# Minibinder design against a Stenotrophomonas immunity protein 40 domain-containing protein

Target sequence: MNVVQYVWSEQIDSMLREGEFLEMLGVRNWALDRVGALDAVERLSCERIAVAGGDVYKRENGRLETTYDNWYCNRNDGEQMSEYIERSVDIARNYISKYPGSDSIVFFSLVPVAQ

Starting binder: MTLEELKEAAKEAGGDPEKIKVLYKPFEKSDLSDEEKKEFIESIVNEGFYSEKFQKLIPLSAYYTYKFLNNQ

Folding the sequences together gives this model.
């Protein structure tokens, strides 16, 4: 019997997979519109999952293309996990909220901290 | 850089040429020189970190997909 293959985990994938899967770009992740990405950030926060960063894509001629704009948020030396979760979520929320562009054109992928 | 050259670079660095394939399309779409691609492959295989040097070169998700596959 075949085991279902996840990108991150059953839990995390369930929060992200309503987005558009990025297979065509060679990326095993989902791109969410701004509203969906902000919702996913809050759901990750509720589950105590830090956000290591994310990528920005833009829809061009009906297809998503990478902008190569991204952010990342590494855990600081000596930072408690609870502090890292809160800081990384805040950074992600602010980045996604403030990124310029129409909500119909800009999309975001999220990189959760596995385990 | 061709797919076969990417695989050879990964193999020379001590990595898995079949797992490195997930980086091919991101590298193909980037403005990286062949030397920069080789340097990045060696960094990923041996150090496994994402830095400001590479931030604008490939998507963060592509790096983490590779990293996740190598840690499974």
């Amino acid at each position: 019997m075949n085991v279902v293959q996840y990108v991150w985990s059953e839990q995390i994938d369930s929060m992200l997979r309503e987005g558009e899967f990025l297979e065509m770009l060679g990326v095993r992740n989902w791109a969410l519109d701004r509203v969906g990405a902000l919702d996913a950030v809050e759901r990750l926060s509720c589950e105590r999952i830090a956000v290591a960063g994310g990528d920005v894509y833009k829809r061009e001629n009906g297809r998503l293309e990478t902008t190569y704009d991204n952010w990342y948020c590494n855990r600081n030396d000596g930072e408690q996990m609870s502090e890292y979760i809160e800081r990384s979520v805040d950074i992600a929320r602010n980045y996604i909220s403030k990124y310029p562009g129409s909500d119909s054109i800009v999309f975001f992928s999220l990189v959760p901290v596995a385990q | 850089m061709t797919l076969e050259e990417l695989k050879e670079a990964a193999k020379e660095a001590g990595g898995d040429p079949e797992k490195i394939k997930v980086l091919y399309k991101p590298f193909e779409k980037s403005d990286l020189s062949d030397e920069e691609k080789k340097e990045f492959i060696e960094s990923i295989v041996n150090e496994g970190f994402y830095s400001e040097k590479f931030q604008k070169l490939i998507p963060l998700s592509a790096y983490y997909t590779y990293k996740f596959l190598n840690n499974q």

All structures and binding outcomes here came from computation, not experiment.

## Round 1

Mutating the binder's tyrosine 50 to phenylalanine and threonine 65 to asparagine raised predicted affinity. Without the hydroxyl, loop residue 50 lost its hydrogen bond to target Asn70, but it stayed against Tyr72 and gained a backbone hydrogen bond to Asn74. In helix 4, Asn65 kept the contact with target Arg28 and added a hydrogen bond to its backbone. Either mutation could have been responsible, and both entered the parent sequence.

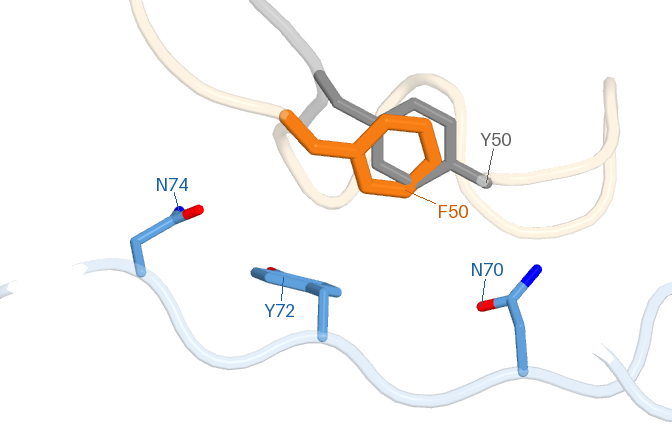
Tyrosine 50 to phenylalanine near target Asn70, Tyr72 and Asn74, with the old side chain gray, the new one orange and target residues blue. Throughout, dashed lines are the polar contacts of just the one model drawn; the text follows the consensus of the predictions, so the two can differ.

## Round 2

With valine 22 to leucine, leucine 60 to tyrosine and leucine 69 to tryptophan, the binder ranked far worse. Leu60 in helix 4 had rested on target Gly53, Gly54, Tyr72 and Val111. Tyr60 traded Gly54 for Asn70, while binder Phe50 and Glu52 lost their hold on the target's Tyr72–Asn74 stretch. The larger ring may have displaced that binder loop, although the two peripheral mutations could also have contributed.

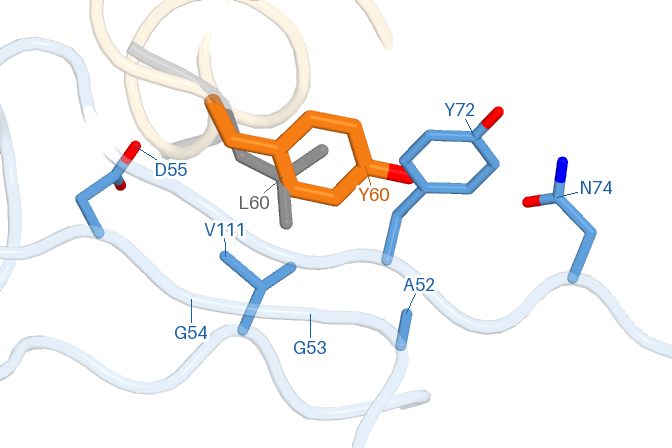
Leucine 60 to tyrosine beside target Gly53, Gly54, Tyr72 and Val111.

## Round 3

Leucine 60 to valine left predicted affinity about the same. The shorter side chain retained target Val111 and exchanged Gly53, Gly54 and Tyr72 for Asp55 and Asn70. Hydrogen bonds from binder Phe50, Glu52 and Gln55 were lost, yet a smaller aliphatic residue appeared tolerable. The parent sequence kept leucine.

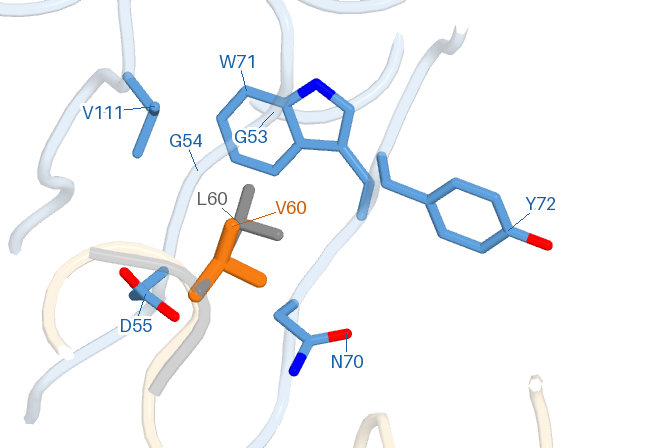
Leucine 60 to valine with target Asp55, Asn70 and Val111.

## Round 4

Predicted affinity fell sharply with proline 59 to lysine. Pro59, in the loop just before helix 4, had nestled against target Val27 and Tyr68, and the variant could not be placed reliably. A flexible, charged residue probably replaced neither the ring's nonpolar contact nor its restraint on the backbone.

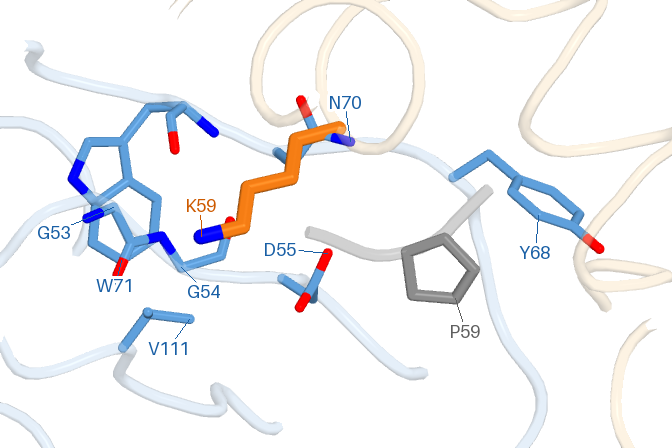
Proline 59 to lysine, overlaid on the earlier design's pose, near target Asp55, Tyr68 and Asn70.

## Round 5

Isoleucine 58 to lysine plus glutamine 72 to methionine underperformed badly in silico, and no dependable complex emerged. Ile58 had only grazed target Tyr68 and Asn70, and the binder's terminal Gln72 had no consistent contact. The contacts therefore did not explain the loss, though Ile58 may have supported its own loop.

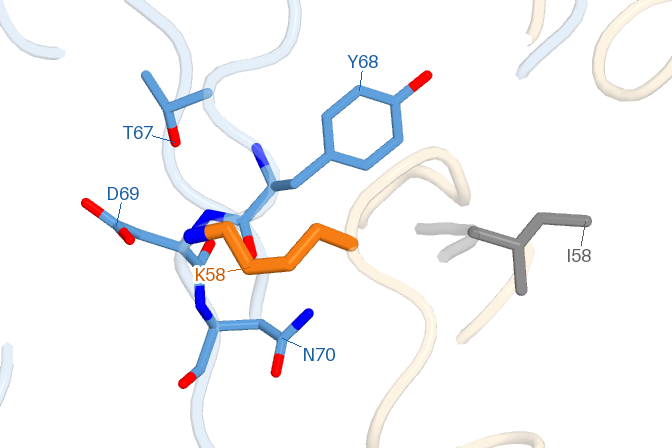
Isoleucine 58 to lysine, overlaid on the earlier design's pose, near target Tyr68, Asp69 and Asn70.

## Round 6

The combination of isoleucine 58 to asparagine, proline 59 to tyrosine and serine 61 to tyrosine was predicted to bind much more weakly. Its position on the target became uncertain. Besides removing the proline, it put a bulky ring where Ser61, in helix 4, had hydrogen-bonded to target Asn29, Asp55 and Ser109. Any of the mutations might have been enough.

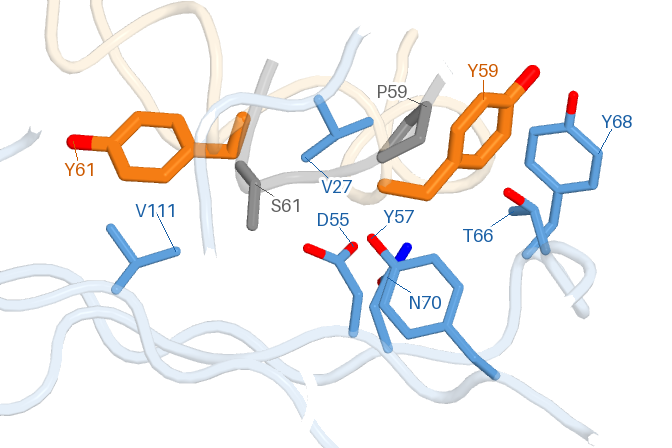
Serine 61 to tyrosine and proline 59 to tyrosine, overlaid on the earlier design's pose, near target Val27, Asp55 and Tyr68.

## Round 7

Phenylalanine 49 to leucine with isoleucine 58 to glutamine ranked worse. Loop residue 49 still touched target Asn74, and Gln58 gained a hydrogen bond to the backbone of target Tyr68. However, binder Gln55 lost its bond to the Asn70 backbone, Lys56 its salt bridge with Asp69, and Pro59 its contact with Tyr68. The new bond seemed to come at its neighbors' expense.

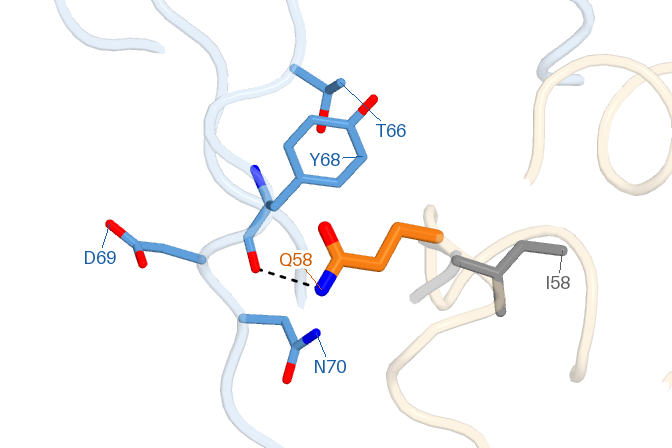
Isoleucine 58 to glutamine beside target Tyr68, Asp69 and Asn70.

## Round 8

The predicted effect of phenylalanine 68 to leucine was neutral. Both side chains lay against target Trp8 from helix 4, suggesting that this contact did not require an aromatic ring. The parent sequence was unchanged.

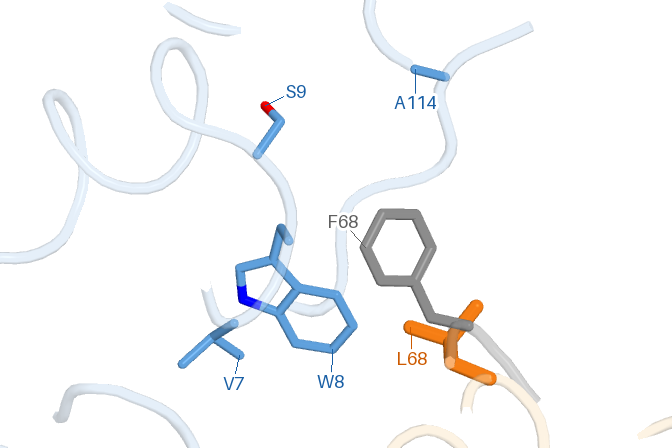
Phenylalanine 68 to leucine beside target Trp8.

## Round 9

Together, phenylalanine 50 to tyrosine, glutamine 55 to arginine and asparagine 65 to glycine had a strongly negative predicted effect. No convincing binding arrangement remained. Tyr50 had been workable in the starting binder, so the other mutations were likelier causes. Arginine replaced the loop amide that hydrogen-bonded to target Asn70, while glycine removed the side chain facing Arg28 and may have loosened helix 4.

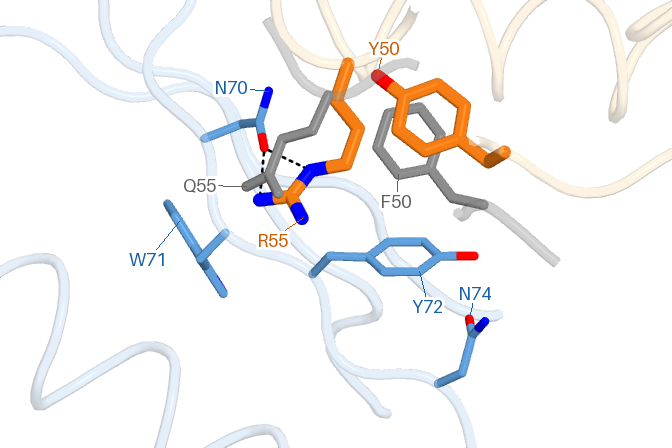
Glutamine 55 to arginine and phenylalanine 50 to tyrosine near target Asn70, Tyr72 and Asn74.

## Round 10

Proline 59 to methionine ranked far worse, again without a reliable placement. Since a nonpolar side chain fared as poorly as lysine, charge alone could not explain round 4. Proline's compact shape against target Val27 and Tyr68, or its rigidity, was probably what mattered.

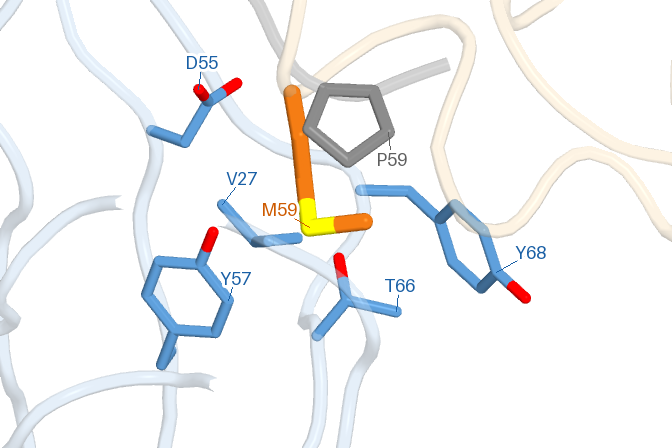
Proline 59 to methionine near target Val27 and Tyr68.

## Round 11

Mutating lysine 56 to proline and serine 61 to valine sent predicted affinity steeply down and left the complex uncertain. Lys56 had paired with target Asp69 and hydrogen-bonded to the backbone of target Tyr68; proline lacked its charge and would constrain the loop. Valine had no hydroxyl to offer target Asn29, Asp55 and Ser109. The two effects could not be separated.

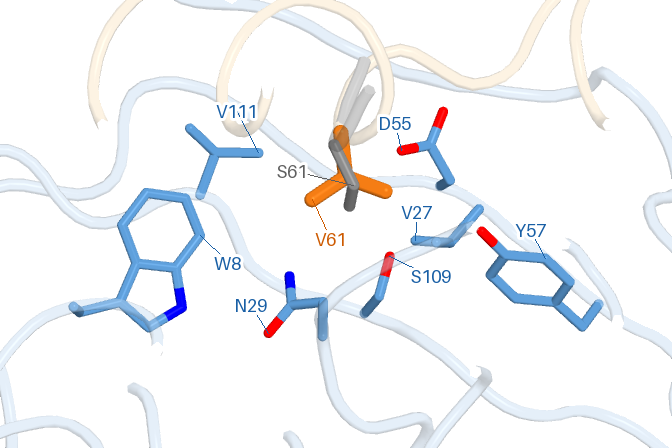
Serine 61 to valine among target Asn29, Asp55 and Ser109.

## Round 12

A variant carrying lysine 29 to leucine, phenylalanine 49 to lysine and phenylalanine 68 to tyrosine outperformed the parent sequence in silico and replaced it. In helix 2, Lys29 had merely brushed the target, whereas Leu29 settled against target Leu25. Lys49 maintained the contact with Asn74, and binder Tyr68 only lightly touched Trp8 and Ala114. The leucine pairing was a plausible source of the gain but was not tested alone.

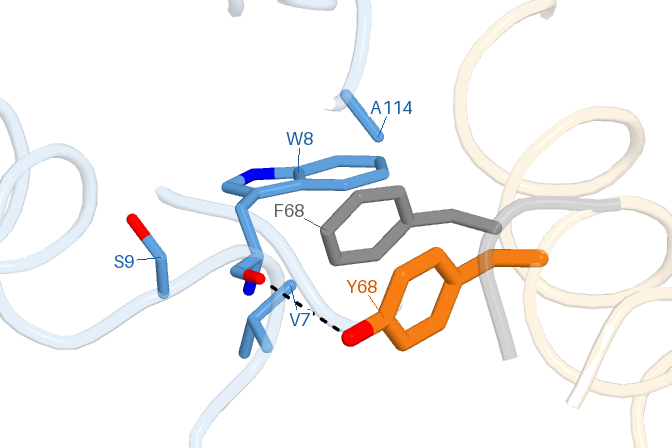
Phenylalanine 68 to tyrosine near target Trp8 and Ala114.

## Round 13

Glutamate 52 to arginine with leucine 60 to phenylalanine was predicted to bind more weakly. Loop residue 52 kept its backbone hydrogen bond to target Tyr72 despite the charge reversal. Phe60 lost target Gly54 and reached Ala52 and Asn70. As in round 2, an aromatic ring may have fitted this site poorly, though the arginine could share the blame.

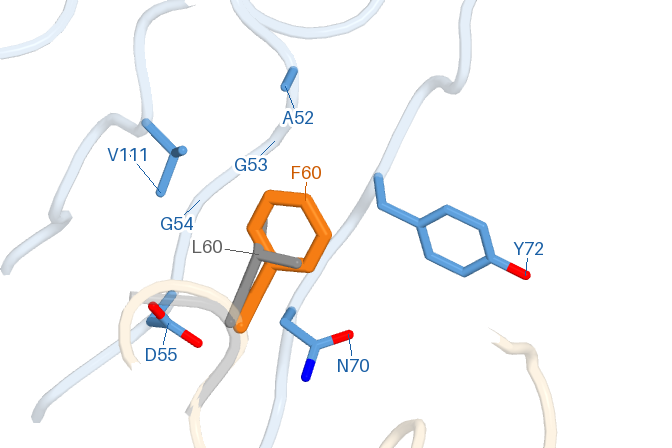
Leucine 60 to phenylalanine with target Ala52, Gly53, Asn70, Tyr72 and Val111.

## Round 14

Predicted affinity rose with tyrosine 63 to phenylalanine, which joined the parent sequence. Neither residue consistently touched the target, so the contacts gave no explanation. Removing the hydroxyl may have helped helix 4 fit against the rest of the binder.

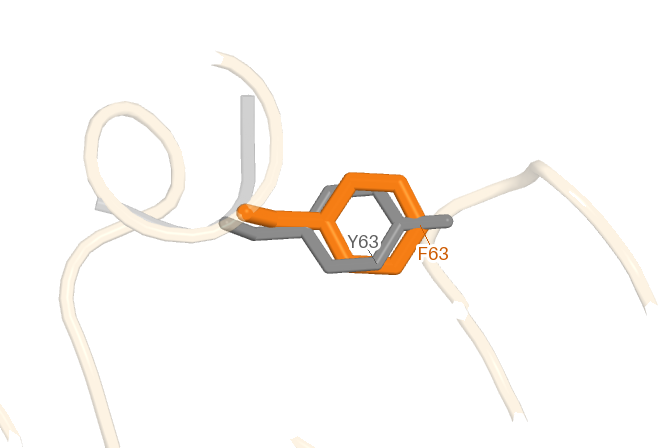
Tyrosine 63 to phenylalanine, with no target residue close enough to draw.

## Round 15

Asparagine 65 to lysine underperformed heavily in silico, and the variant could not be positioned with confidence. Asn65 had leaned on target Arg28 and hydrogen-bonded to its backbone. Threonine had been tolerated here, so a long, positive side chain beside the arginine was a likelier problem than the missing bond alone.

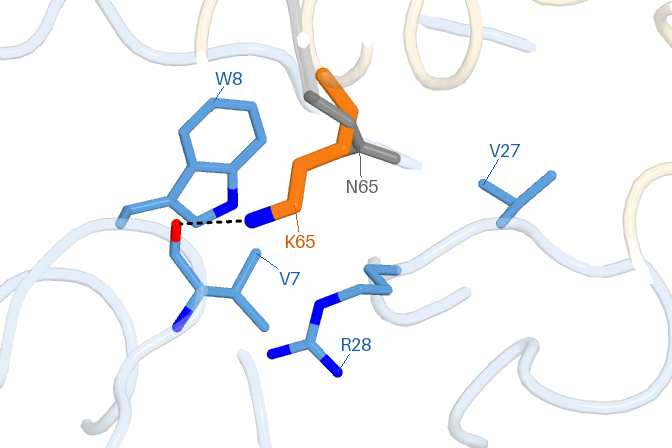
Asparagine 65 to lysine near target Val27 and Arg28.

## Round 16

Serine 33 to threonine with lysine 67 to leucine ranked far better and was carried forward. Neither the loop position 33 nor the helix 4 position 67 engaged the target before or after, but binder Val22 now rested on target Arg28. The benefit was presumably indirect, perhaps through better seating of the binder's helices.

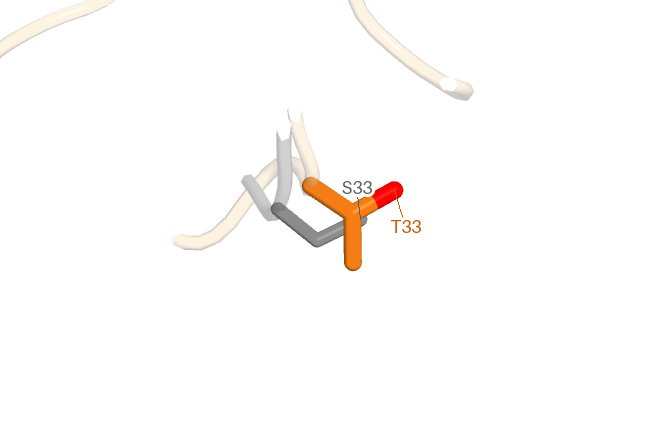
Serine 33 to threonine, with no target residue close enough to draw.

## Round 17

For leucine 29 to lysine with tyrosine 64 to phenylalanine, the predicted effect was strongly negative. Lys29 gave up the close contact with target Leu25 and a backbone hydrogen bond to target Tyr68. Phe64 in helix 4 retained target Trp8, Ala52 and Val111 and added Tyr72. Binder Gln55 and Ser61 gained contacts, but Val22 left Arg28, and Lys49 and Phe50 left Asn74. The result was consistent with Leu29 being useful, without excluding a role for the Tyr64 hydroxyl.

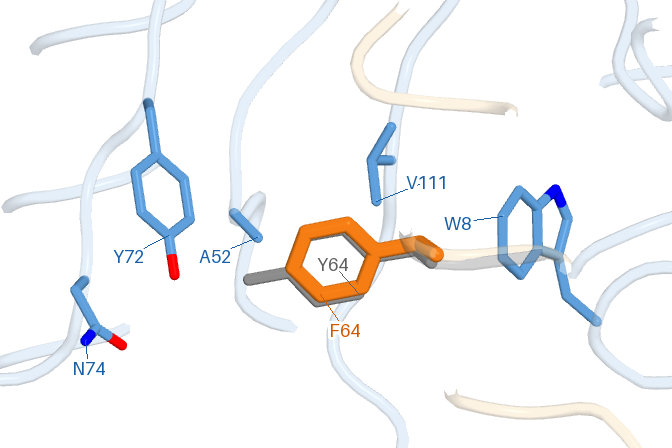
Tyrosine 64 to phenylalanine with target Trp8, Ala52, Tyr72 and Val111.

## What the predictions favored

The round 16 design was the best overall, ranking far better than the start with a confidently modelled interface. It carried Leu29, Thr33, Lys49, Phe50, Phe63, Asn65, Leu67 and Tyr68.

Final binder: MTLEELKEAAKEAGGDPEKIKVLYKPFELSDLTDEEKKEFIESIVNEGKFSEKFQKLIPLSAFYNYLYLNNQ

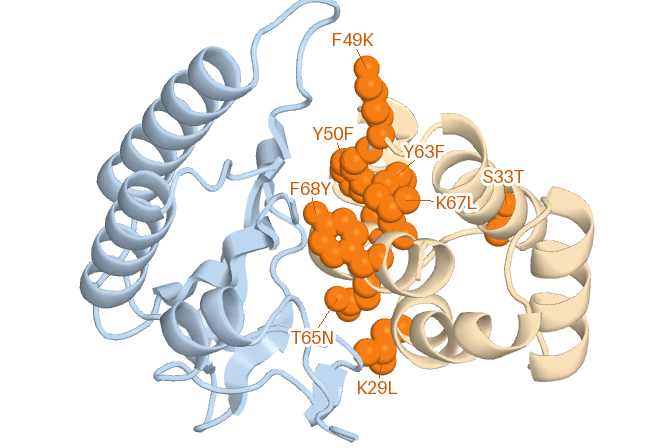
The final complex, with the target pale blue, the binder pale orange and side chains differing from the start as orange spheres.

At the center of the interface, the predictions favored binder Pro59 against target Val27 and Tyr68, an aliphatic residue at 60 near Val111, and the small hydroxyl side chain of Ser61 among Asn29, Asp55 and Ser109. In the preceding loop, they favored Phe50 on target Tyr72, the Gln55 amide at Asn70 and the Lys56 charge at Asp69. Along the helices, the preferred arrangement placed binder Leu29 on target Leu25, Tyr64 on Trp8, Ala52 and Val111, and a neutral Asn65 at Arg28, while positions 49 and 68 appeared more permissive. Nonpolar Phe63 and Leu67 accompanied predicted gains without touching the target.

The clearest mutations to avoid were replacements of Pro59 and a lysine at 65. Aromatic residues at 60, polar residues at 58 and substitutions of Gln55, Lys56 or Ser61 were also disfavored, although only tested alongside other mutations.